Biochemist: A phenylalanine on one of the target's strands stands out, with the binder's helix and a loop gathered around its ring. What are these proteins?

Structural biologist: The target is L-arabinolactonase from Halomonas, possibly just one domain of it, and the binder is a 65-residue minibinder. All the structures and outcomes we discuss are predictions, and real binding may differ.

Biochemist: Here is the target: MTRRILRYPFDVETGRTGEPRVWADLDALGLPGVPDGAAVDSEGCYWSALYGGGRIVRFSPEGSLEASFELPCPHPTMVAFGGPELRTLYITTATQHLNDEERKRWPAAGSLLRMPAPVAGLAEPVATS

And the starting binder: MRERILELLRRLEEARRVRGAVIFITSSGTVTVLLENGIWFRLNADEMDDEEIDREVRRIVEAVR

In silico complex, binder last:
């Protein structure tokens, strides 16, 4: 499992994509875990749940680390914006790969966590009917 | 690269409607599509069948307008 986030830009003139580029590399940034679920906020920053790393992180649009938020569980899987003005972060967490002793150590594992967002999120499109 | 994700990319490219978009992909299969207008989508393409991929491509193309 690579510890990288790849970026595929679609050309502004042709709409075609070329070779992917490594946009963020957790080893180079000294970050734990593996990038899993993600969300984008109103400033264009990319939030990543670091599965196995026990935190969510906020990357600048250029892939540099802006912020890191430690969680009371080792396996965040997804992060999403919600709540009033999209200023609440919701974080899903997993219990997979935890034995019974680890589940006792991390009683919040598997829970839906939330925290105040430092910036508002962007609304996700809803299905139109 | 996973086959389902590559198929998604191909379909978006064939639609020719996502100019200037950026797609982020993790090795865990998480896909984030960010359009120039600031609209974004999250997808787990490896867990999607062909019908679901078609539906998401349509949603993304319609959001560009």
């Amino acid at each position: 499992m690579t510890r990288r986030i790849l970026r595929y830009p679609f050309d502004v003139e042709t709409g075609r994509t070329g070779e992917p580029r490594v946009w963020a590399d957790l080893d180079a940034l000294g970050l734990p875990g593996v990038p899993d679920g993600a969300a984008v906020d109103s400033e264009g920053c990319y939030w990543s749940a670091l599965y196995g790393g026990g935190r969510i992180v906020r990357f600048s649009p250029e892939g540099s680390l802006e912020a890191s938020f430690e969680l009371p569980c080792p396996h965040p899987t997804m992060v999403a914006f919600g709540g009033p003005e999209l200023r609440t972060l919701y974080i899903t967490t997993a219990t997979q790969h935890l034995n019974d002793e680890e589940r006792k150590r991390w009683p919040a594992a598997g829970s839906l966590l939330r925290m105040p967002a430092p910036v508002a999120g962007l609304a996700e499109p809803v299905a139109t009917s | 690269m996973r086959e389902r994700i590559l198929e998604l990319l191909r379909r978006l490219e064939e639609a020719r409607r996502v100019r200037g978009a950026v797609i982020f992909i993790t090795s865990s299969g998480t896909v984030t599509v960010l359009l120039e207008n600031g609209i974004w989508f999250r997808l787990n393409a490896d867990e999607m069948d062909d019908e679901e991929i078609d539906r998401e491509v349509r949603r993304i193309v319609e959001a560009v307008r």

How do they meet?

Structural biologist: The binder's first strand pairs with the target's strand from L6 to F10, that phenylalanine. Its other strands lie near the target's P35 to V40 and L122 to P125. Each candidate is compared with the parent sequence, meaning the best design so far.

Biochemist: Start with I23M. The binder's I23 pairs its backbone with the target's Y8 and leans against F10.

Structural biologist: It ranks lower, and the model cannot place the binder reliably. Losing a branched, strand-favoring residue might matter here, but there are no contacts to test that idea against.

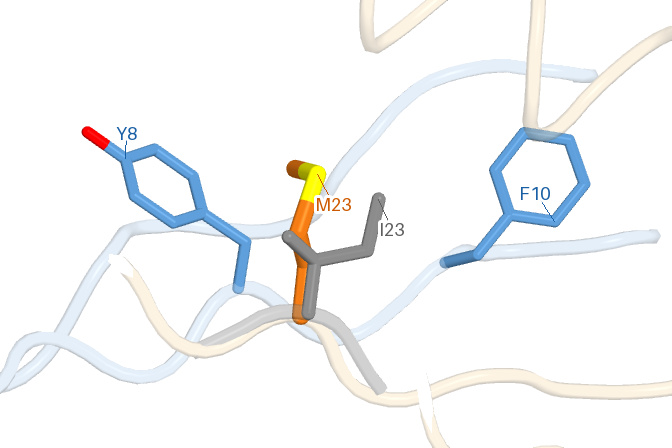
I23M beside target Y8 and F10, with the old side chain gray, the new one orange and target residues blue. Dashes in these pictures mark polar contacts in a single prediction; only those that persist from model to model count as bonds in the text.

Biochemist: What about F24E? That ring on the first strand sits among the target's I5, R7, W23 and Y46.

Structural biologist: This candidate also ranks lower, with no trustworthy docking. A carboxylate probably cannot replace a large ring in such hydrophobic surroundings, even with R7 nearby.

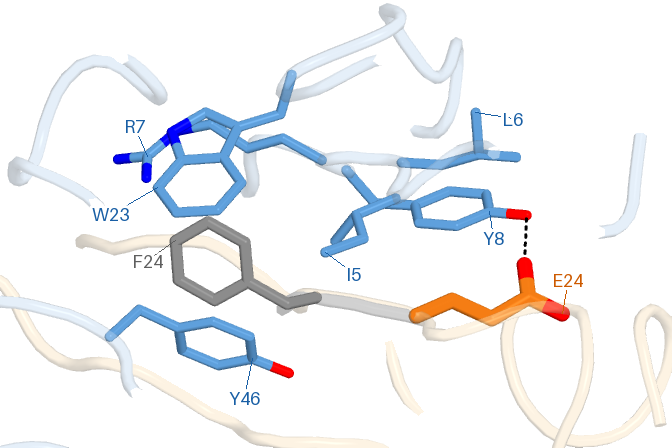
F24E among target I5, R7, W23 and Y46.

Biochemist: W40Q changes the third strand, where tryptophan covers the target's A39, V40, L122 and E124 and hydrogen-bonds to the L122 backbone.

Structural biologist: It ranks higher and becomes the parent sequence. Glutamine keeps the L122 bond, adds one to the V40 backbone, and pairs its own backbone with A123. Its slim amide seems better suited to these exposed backbone groups than the bulky indole.

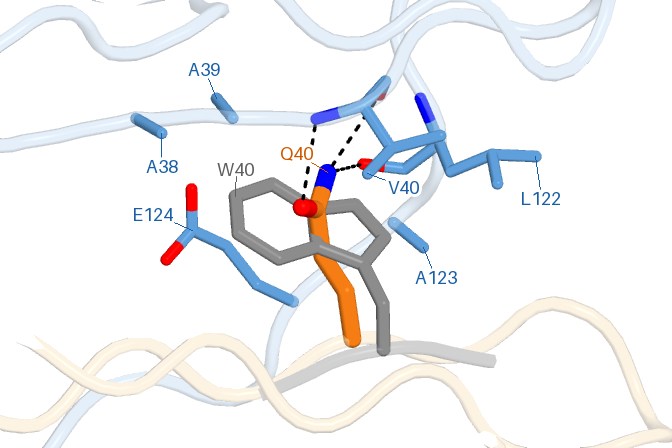
W40Q with target V40, L122, A123 and E124.

Biochemist: In the first helix, the binder's E13 touches the target's R16 and bonds to the T17 backbone. How does E13T fare?

Structural biologist: Lower. Threonine touches the target's F10 and G15 instead, and the binder's G20 loses its backbone bond to F10. Perhaps it is too short to reach T17, and its branching also suits a helix poorly.

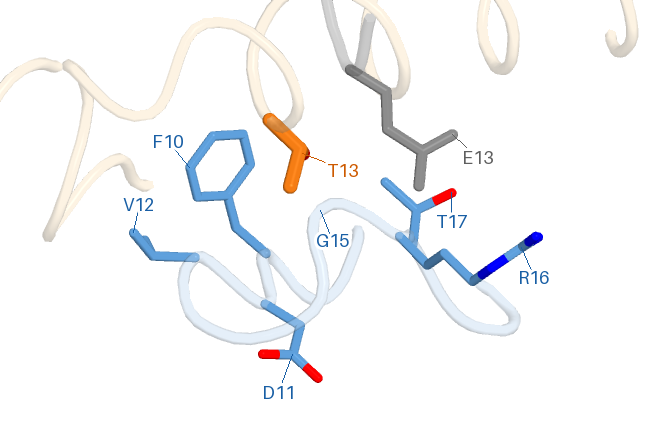
E13T near target F10, G15, R16 and T17.

Biochemist: Take L34Y, Q40F and R42F together. On the second strand, L34 grazes the target's V40 and L122. Q40 has its new bonds, and R42, on the third strand, bonds to the target's V79 backbone and forms a salt bridge with E124.

Structural biologist: The trio ranks lower. Y34 reaches the target's V40, G44 and L122, F40 covers the old tryptophan patch, and F42 meets G37, A38 and M78. The polar bonds from positions 40 and 42 vanish, a plausible cost, though no single mutation can be blamed.

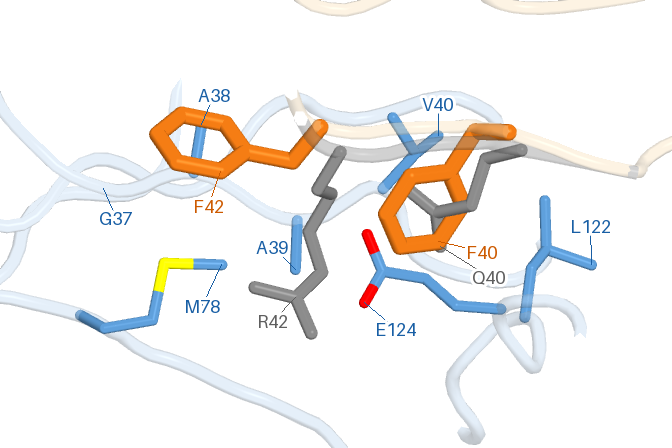
Q40F and R42F near target V40, M78, L122 and E124.

Biochemist: Suppose Q40F comes with E13K and R19S. We know what E13 and Q40 touch; the binder's loop residue R19 rests on the target's V12 and G15 and bonds to the backbone of the target's E13.

Structural biologist: That combination ranks lower too. K13 touches the target's F10, S19 only skims the surface, and F40 makes contact without hydrogen bonds. All three give up bonds to the target's backbone, so the cost may be shared.

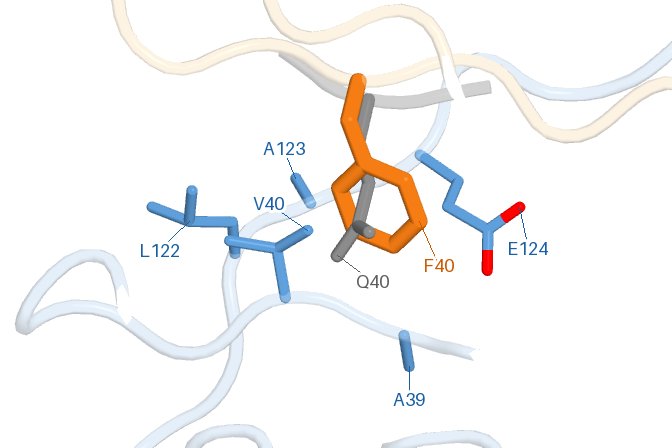
Q40F against target A39, V40, L122, A123 and E124.

Biochemist: And S27E? This loop serine touches the target's T2 and bonds to its backbone.

Structural biologist: The ranking is essentially unchanged, so the parent sequence stays. Glutamate still bonds to T2, though not to its backbone, and forms a salt bridge with the target's R4. Water may compete with that charge pair, leaving little gain.

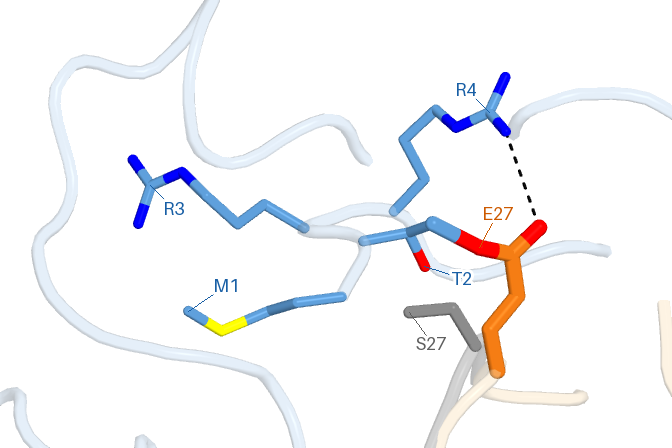
S27E beside target T2 and R4.

Biochemist: T26A trims a first-strand residue that lies against the target's P35.

Structural biologist: It comes out about level. Alanine still reaches P35, while the binder's S27 and S28 gain bonds to the target's R4 and D36. Threonine's extra atoms appear dispensable.

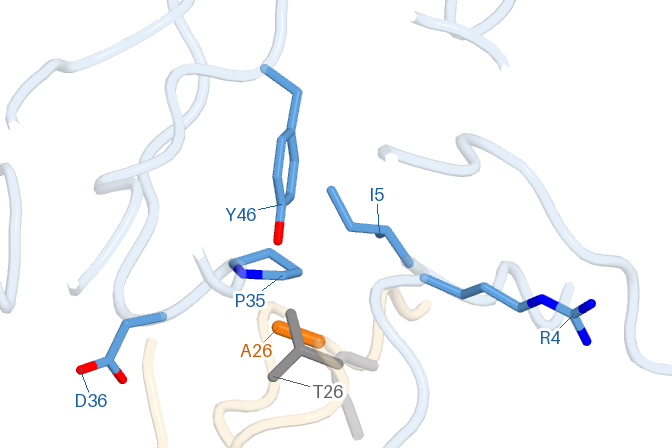
T26A with target R4, P35 and D36.

Biochemist: What does F24S do, in that pocket formed by the target's I5, R7, W23 and Y46?

Structural biologist: It ranks far lower, and no reliable arrangement of the complex emerges. Serine is uncharged, so together with F24E this suggests that losing the ring itself is the trouble.

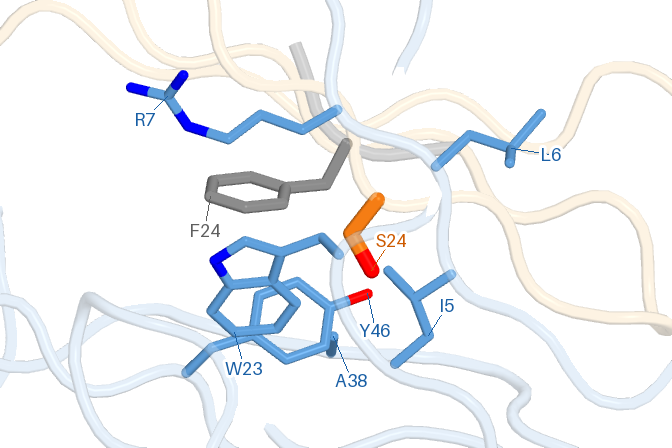
F24S overlaid on the parent sequence's pose, with target I5, R7, W23 and Y46.

Biochemist: In the second helix, R59 now bonds to the target's V126 backbone. What happens with R59K?

Structural biologist: The candidate holds about the same rank. Lysine finds no lasting contact with the target, which suggests that this peripheral bond contributes little.

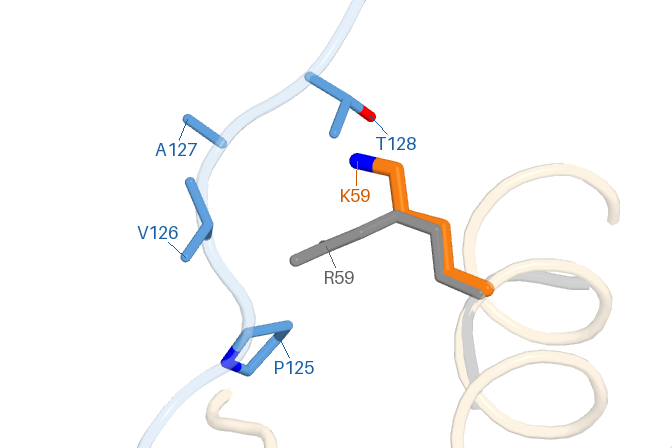
R59K near target P125 to T128.

Biochemist: S28N alters a loop serine that bonds to the target's P35 backbone.

Structural biologist: Neither higher nor lower, really. Asparagine bonds to the target's D36 instead, apparently an even trade.

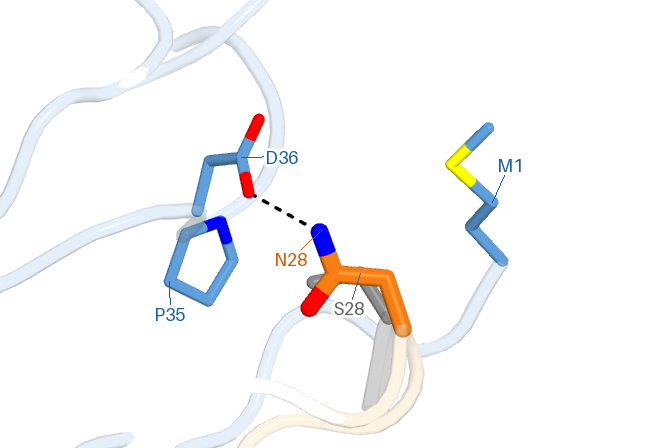
S28N beside target P35 and D36.

Biochemist: Would T26V matter? It keeps the shape of the threonine against the target's P35 but removes the hydroxyl.

Structural biologist: Again the rank hardly moves. Valine touches the target's I5 and D36 as well as P35. With alanine also tolerated, the position seems comfortable with various small side chains.

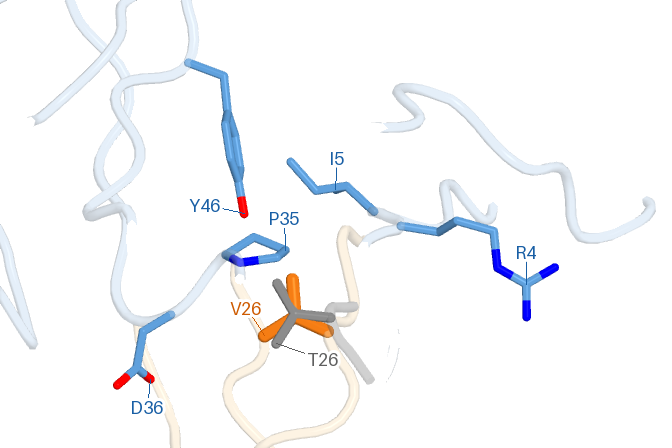
T26V with target I5, P35 and D36.

Biochemist: Consider V18A, R19M and R59W. Loop residue V18 touches the target's F10, R19 holds the target's V12 to G15 stretch, and R59 bonds to V126.

Structural biologist: Together they rank lower. A18 loses steady contact, M19 only brushes the target, and W59 rests on its A127. The binder's L9, L12 and G20 also lose their contacts with F10. I suspect the loosening around that ring, but the mutations are not separated.

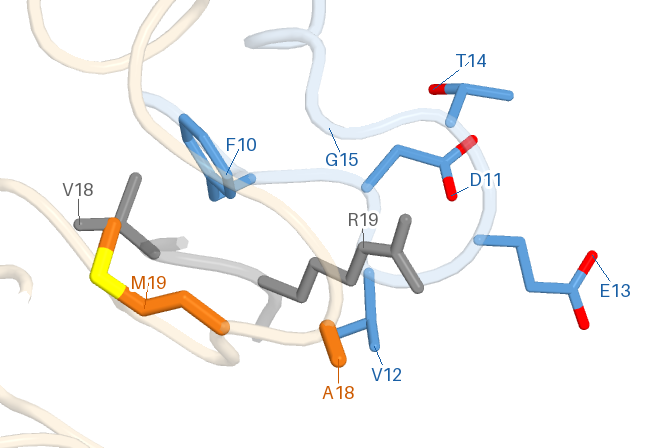
V18A and R19M near target F10 to G15.

Biochemist: How about S28K, T30K and R55N? S28 bonds to the target's P35 backbone, second-strand T30 touches D36 and bonds to its backbone, and second-helix R55 just grazes T128.

Structural biologist: This one ranks higher, and all three mutations enter the parent sequence. K28 lies along the target's M1, V34 and D36. K30 reaches G37 and M78 and forms a salt bridge with D36, while N55 has no steady partner. Lysines plausibly suit an acidic residue with nonpolar neighbors, offering both a positive tip and a hydrocarbon stem. Still, the credit belongs to the group.

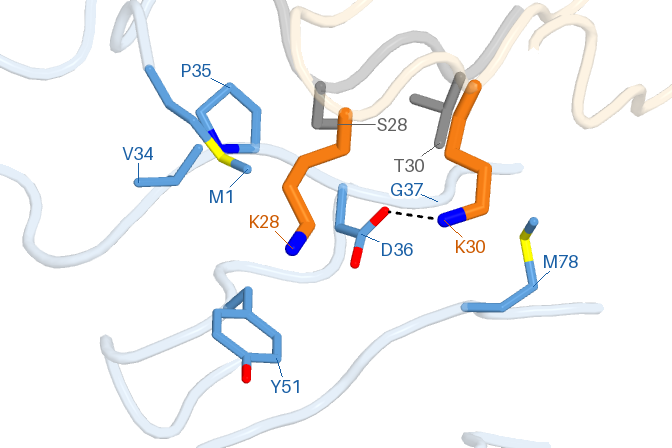
S28K and T30K around target V34, D36, G37 and M78.

Biochemist: Now V18E, I25N and K30S. V18 touches the target's F10, first-strand I25 pairs with L6 and touches Y8, and K30 has that D36 salt bridge.

Structural biologist: The candidate ranks far lower. E18 still touches F10, but S30 loses the salt bridge and N25 moves to the target's P35 and D36. The binder's V22 and F24 now pair with Y8 and L6, the former partners of I23 and I25. The strand seems to have slipped by one residue, which could explain the drop, though which mutation drives it is unclear.

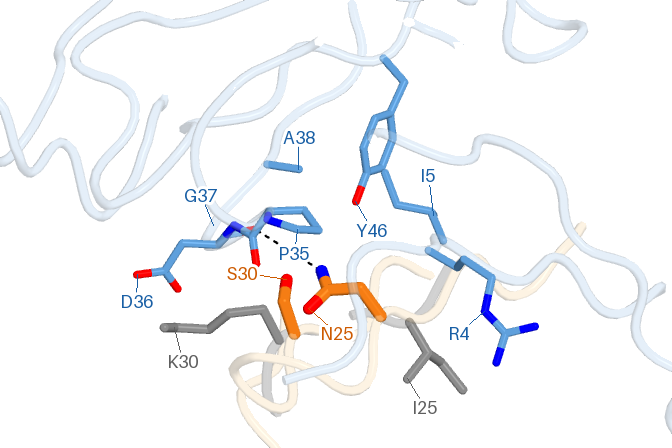
I25N and K30S near target P35, D36 and G37.

Biochemist: R19K keeps the charge where arginine touches the target's V12 and E13 and bonds to the latter's backbone.

Structural biologist: It ranks about even with the parent sequence, which stands. Lysine retains that bond and also meets the target's T14 and G15, so either long basic residue seems to serve.

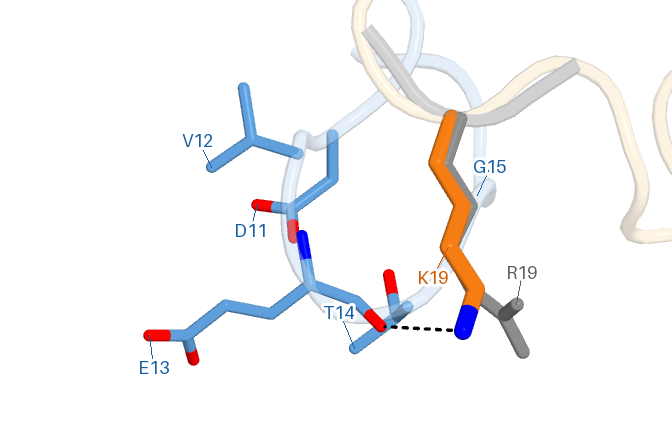
R19K along target V12 to G15.

Biochemist: What about I23M on the present parent sequence? The isoleucine still pairs with the target's Y8 and touches F10.

Structural biologist: This time it ranks higher, and it is carried forward. Methionine keeps both interactions. Nearby, the binder's L9 reaches the target's P20, and the binder's E13 trades its T17 bond for one to Y8. The flexible side chain may let the helix settle differently. Since the same mutation ranked lower earlier, its effect appears to depend on the intervening changes, though the contacts don't show how.

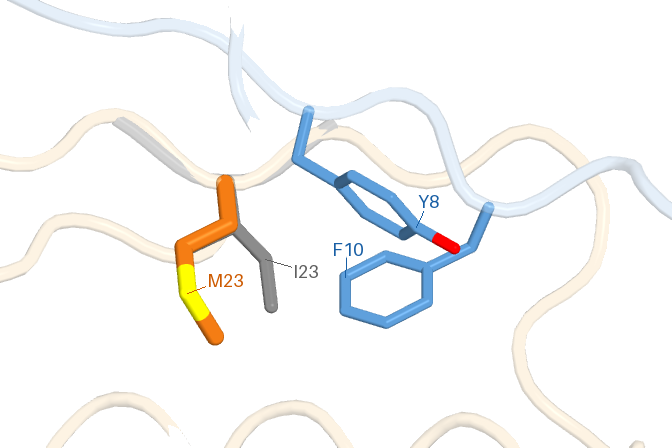
I23M with target Y8 and F10.

Biochemist: V18I slightly enlarges the loop residue touching the target's F10.

Structural biologist: There is no real change in rank, and it is not kept. Isoleucine touches the same ring, so valine probably covers it well enough.

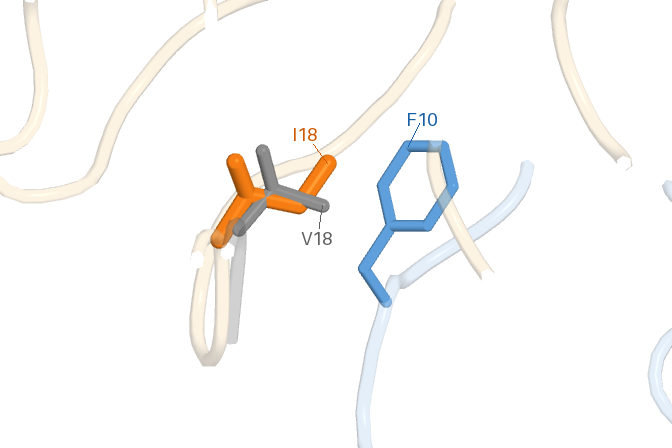
V18I against target F10.

Biochemist: And L12Y, A21K and I39M? First-helix L12 touches the target's F10, first-strand A21 pairs with its backbone, and third-strand I39 lightly contacts A123 and P125.

Structural biologist: That set ranks far lower. M39 settles against the target's A123, E124 and P125, but Y12 has no stable contact and K21 loses the pairing with F10. Larger residues may crowd the space around that ring, although their effects can't be separated.

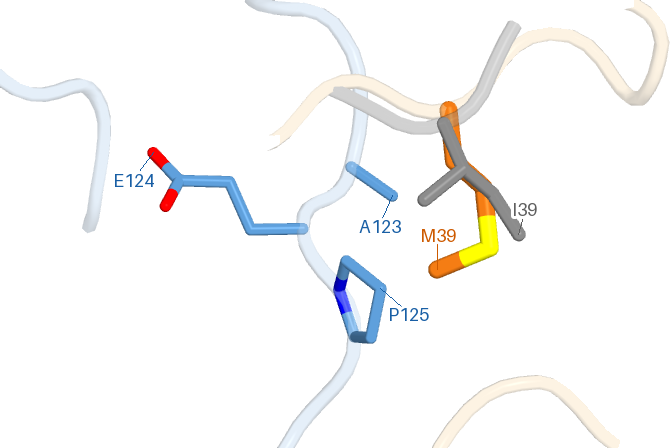
I39M beside target A123, E124 and P125.

Biochemist: Which design comes out best overall?

Structural biologist: The one carrying I23M, S28K, T30K, W40Q and R55N. It ranks far higher than the start, with a confidently predicted interface: MRERILELLRRLEEARRVRGAVMFITSKGKVTVLLENGIQFRLNADEMDDEEIDNEVRRIVEAVR

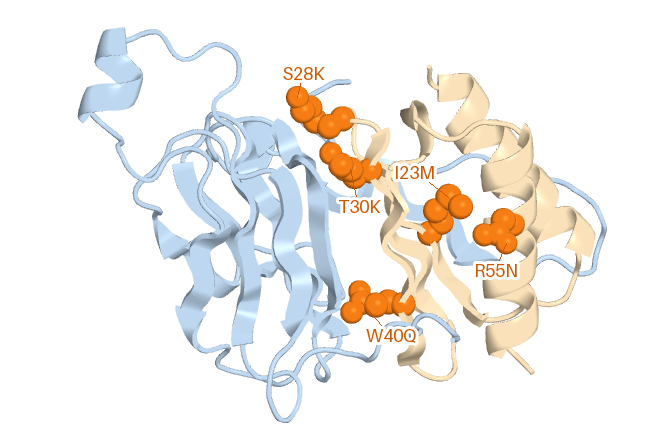
The final complex, target pale blue and binder pale orange, with side chains that differ from the start as orange spheres.

Biochemist: So what does this target want from a binder?

Structural biologist: The predictions favor a strand paired in register with the target's L6, Y8 and F10, with the binder's F24 filling the pocket by W23 and Y46. Around F10 they favor aliphatic residues at binder positions 12 and 18, alanine at 21, and methionine at 23, though only in the later background. The binder's E13 and a long basic residue at 19 supply hydrogen bonds nearby.

Further along, they favor lysines at 28 and 30 around the target's D36, introduced alongside N55, glutamine at 40 to bond with exposed backbone, and arginine at 42 facing E124. Binder positions 26, 27 and 59 tolerate the single mutations tried. They disfavor small or acidic residues at 24, threonine at 13, and combinations that disturb the strand pairing, loosen the cluster around F10, or replace the polar residues at 40 and 42 with rings.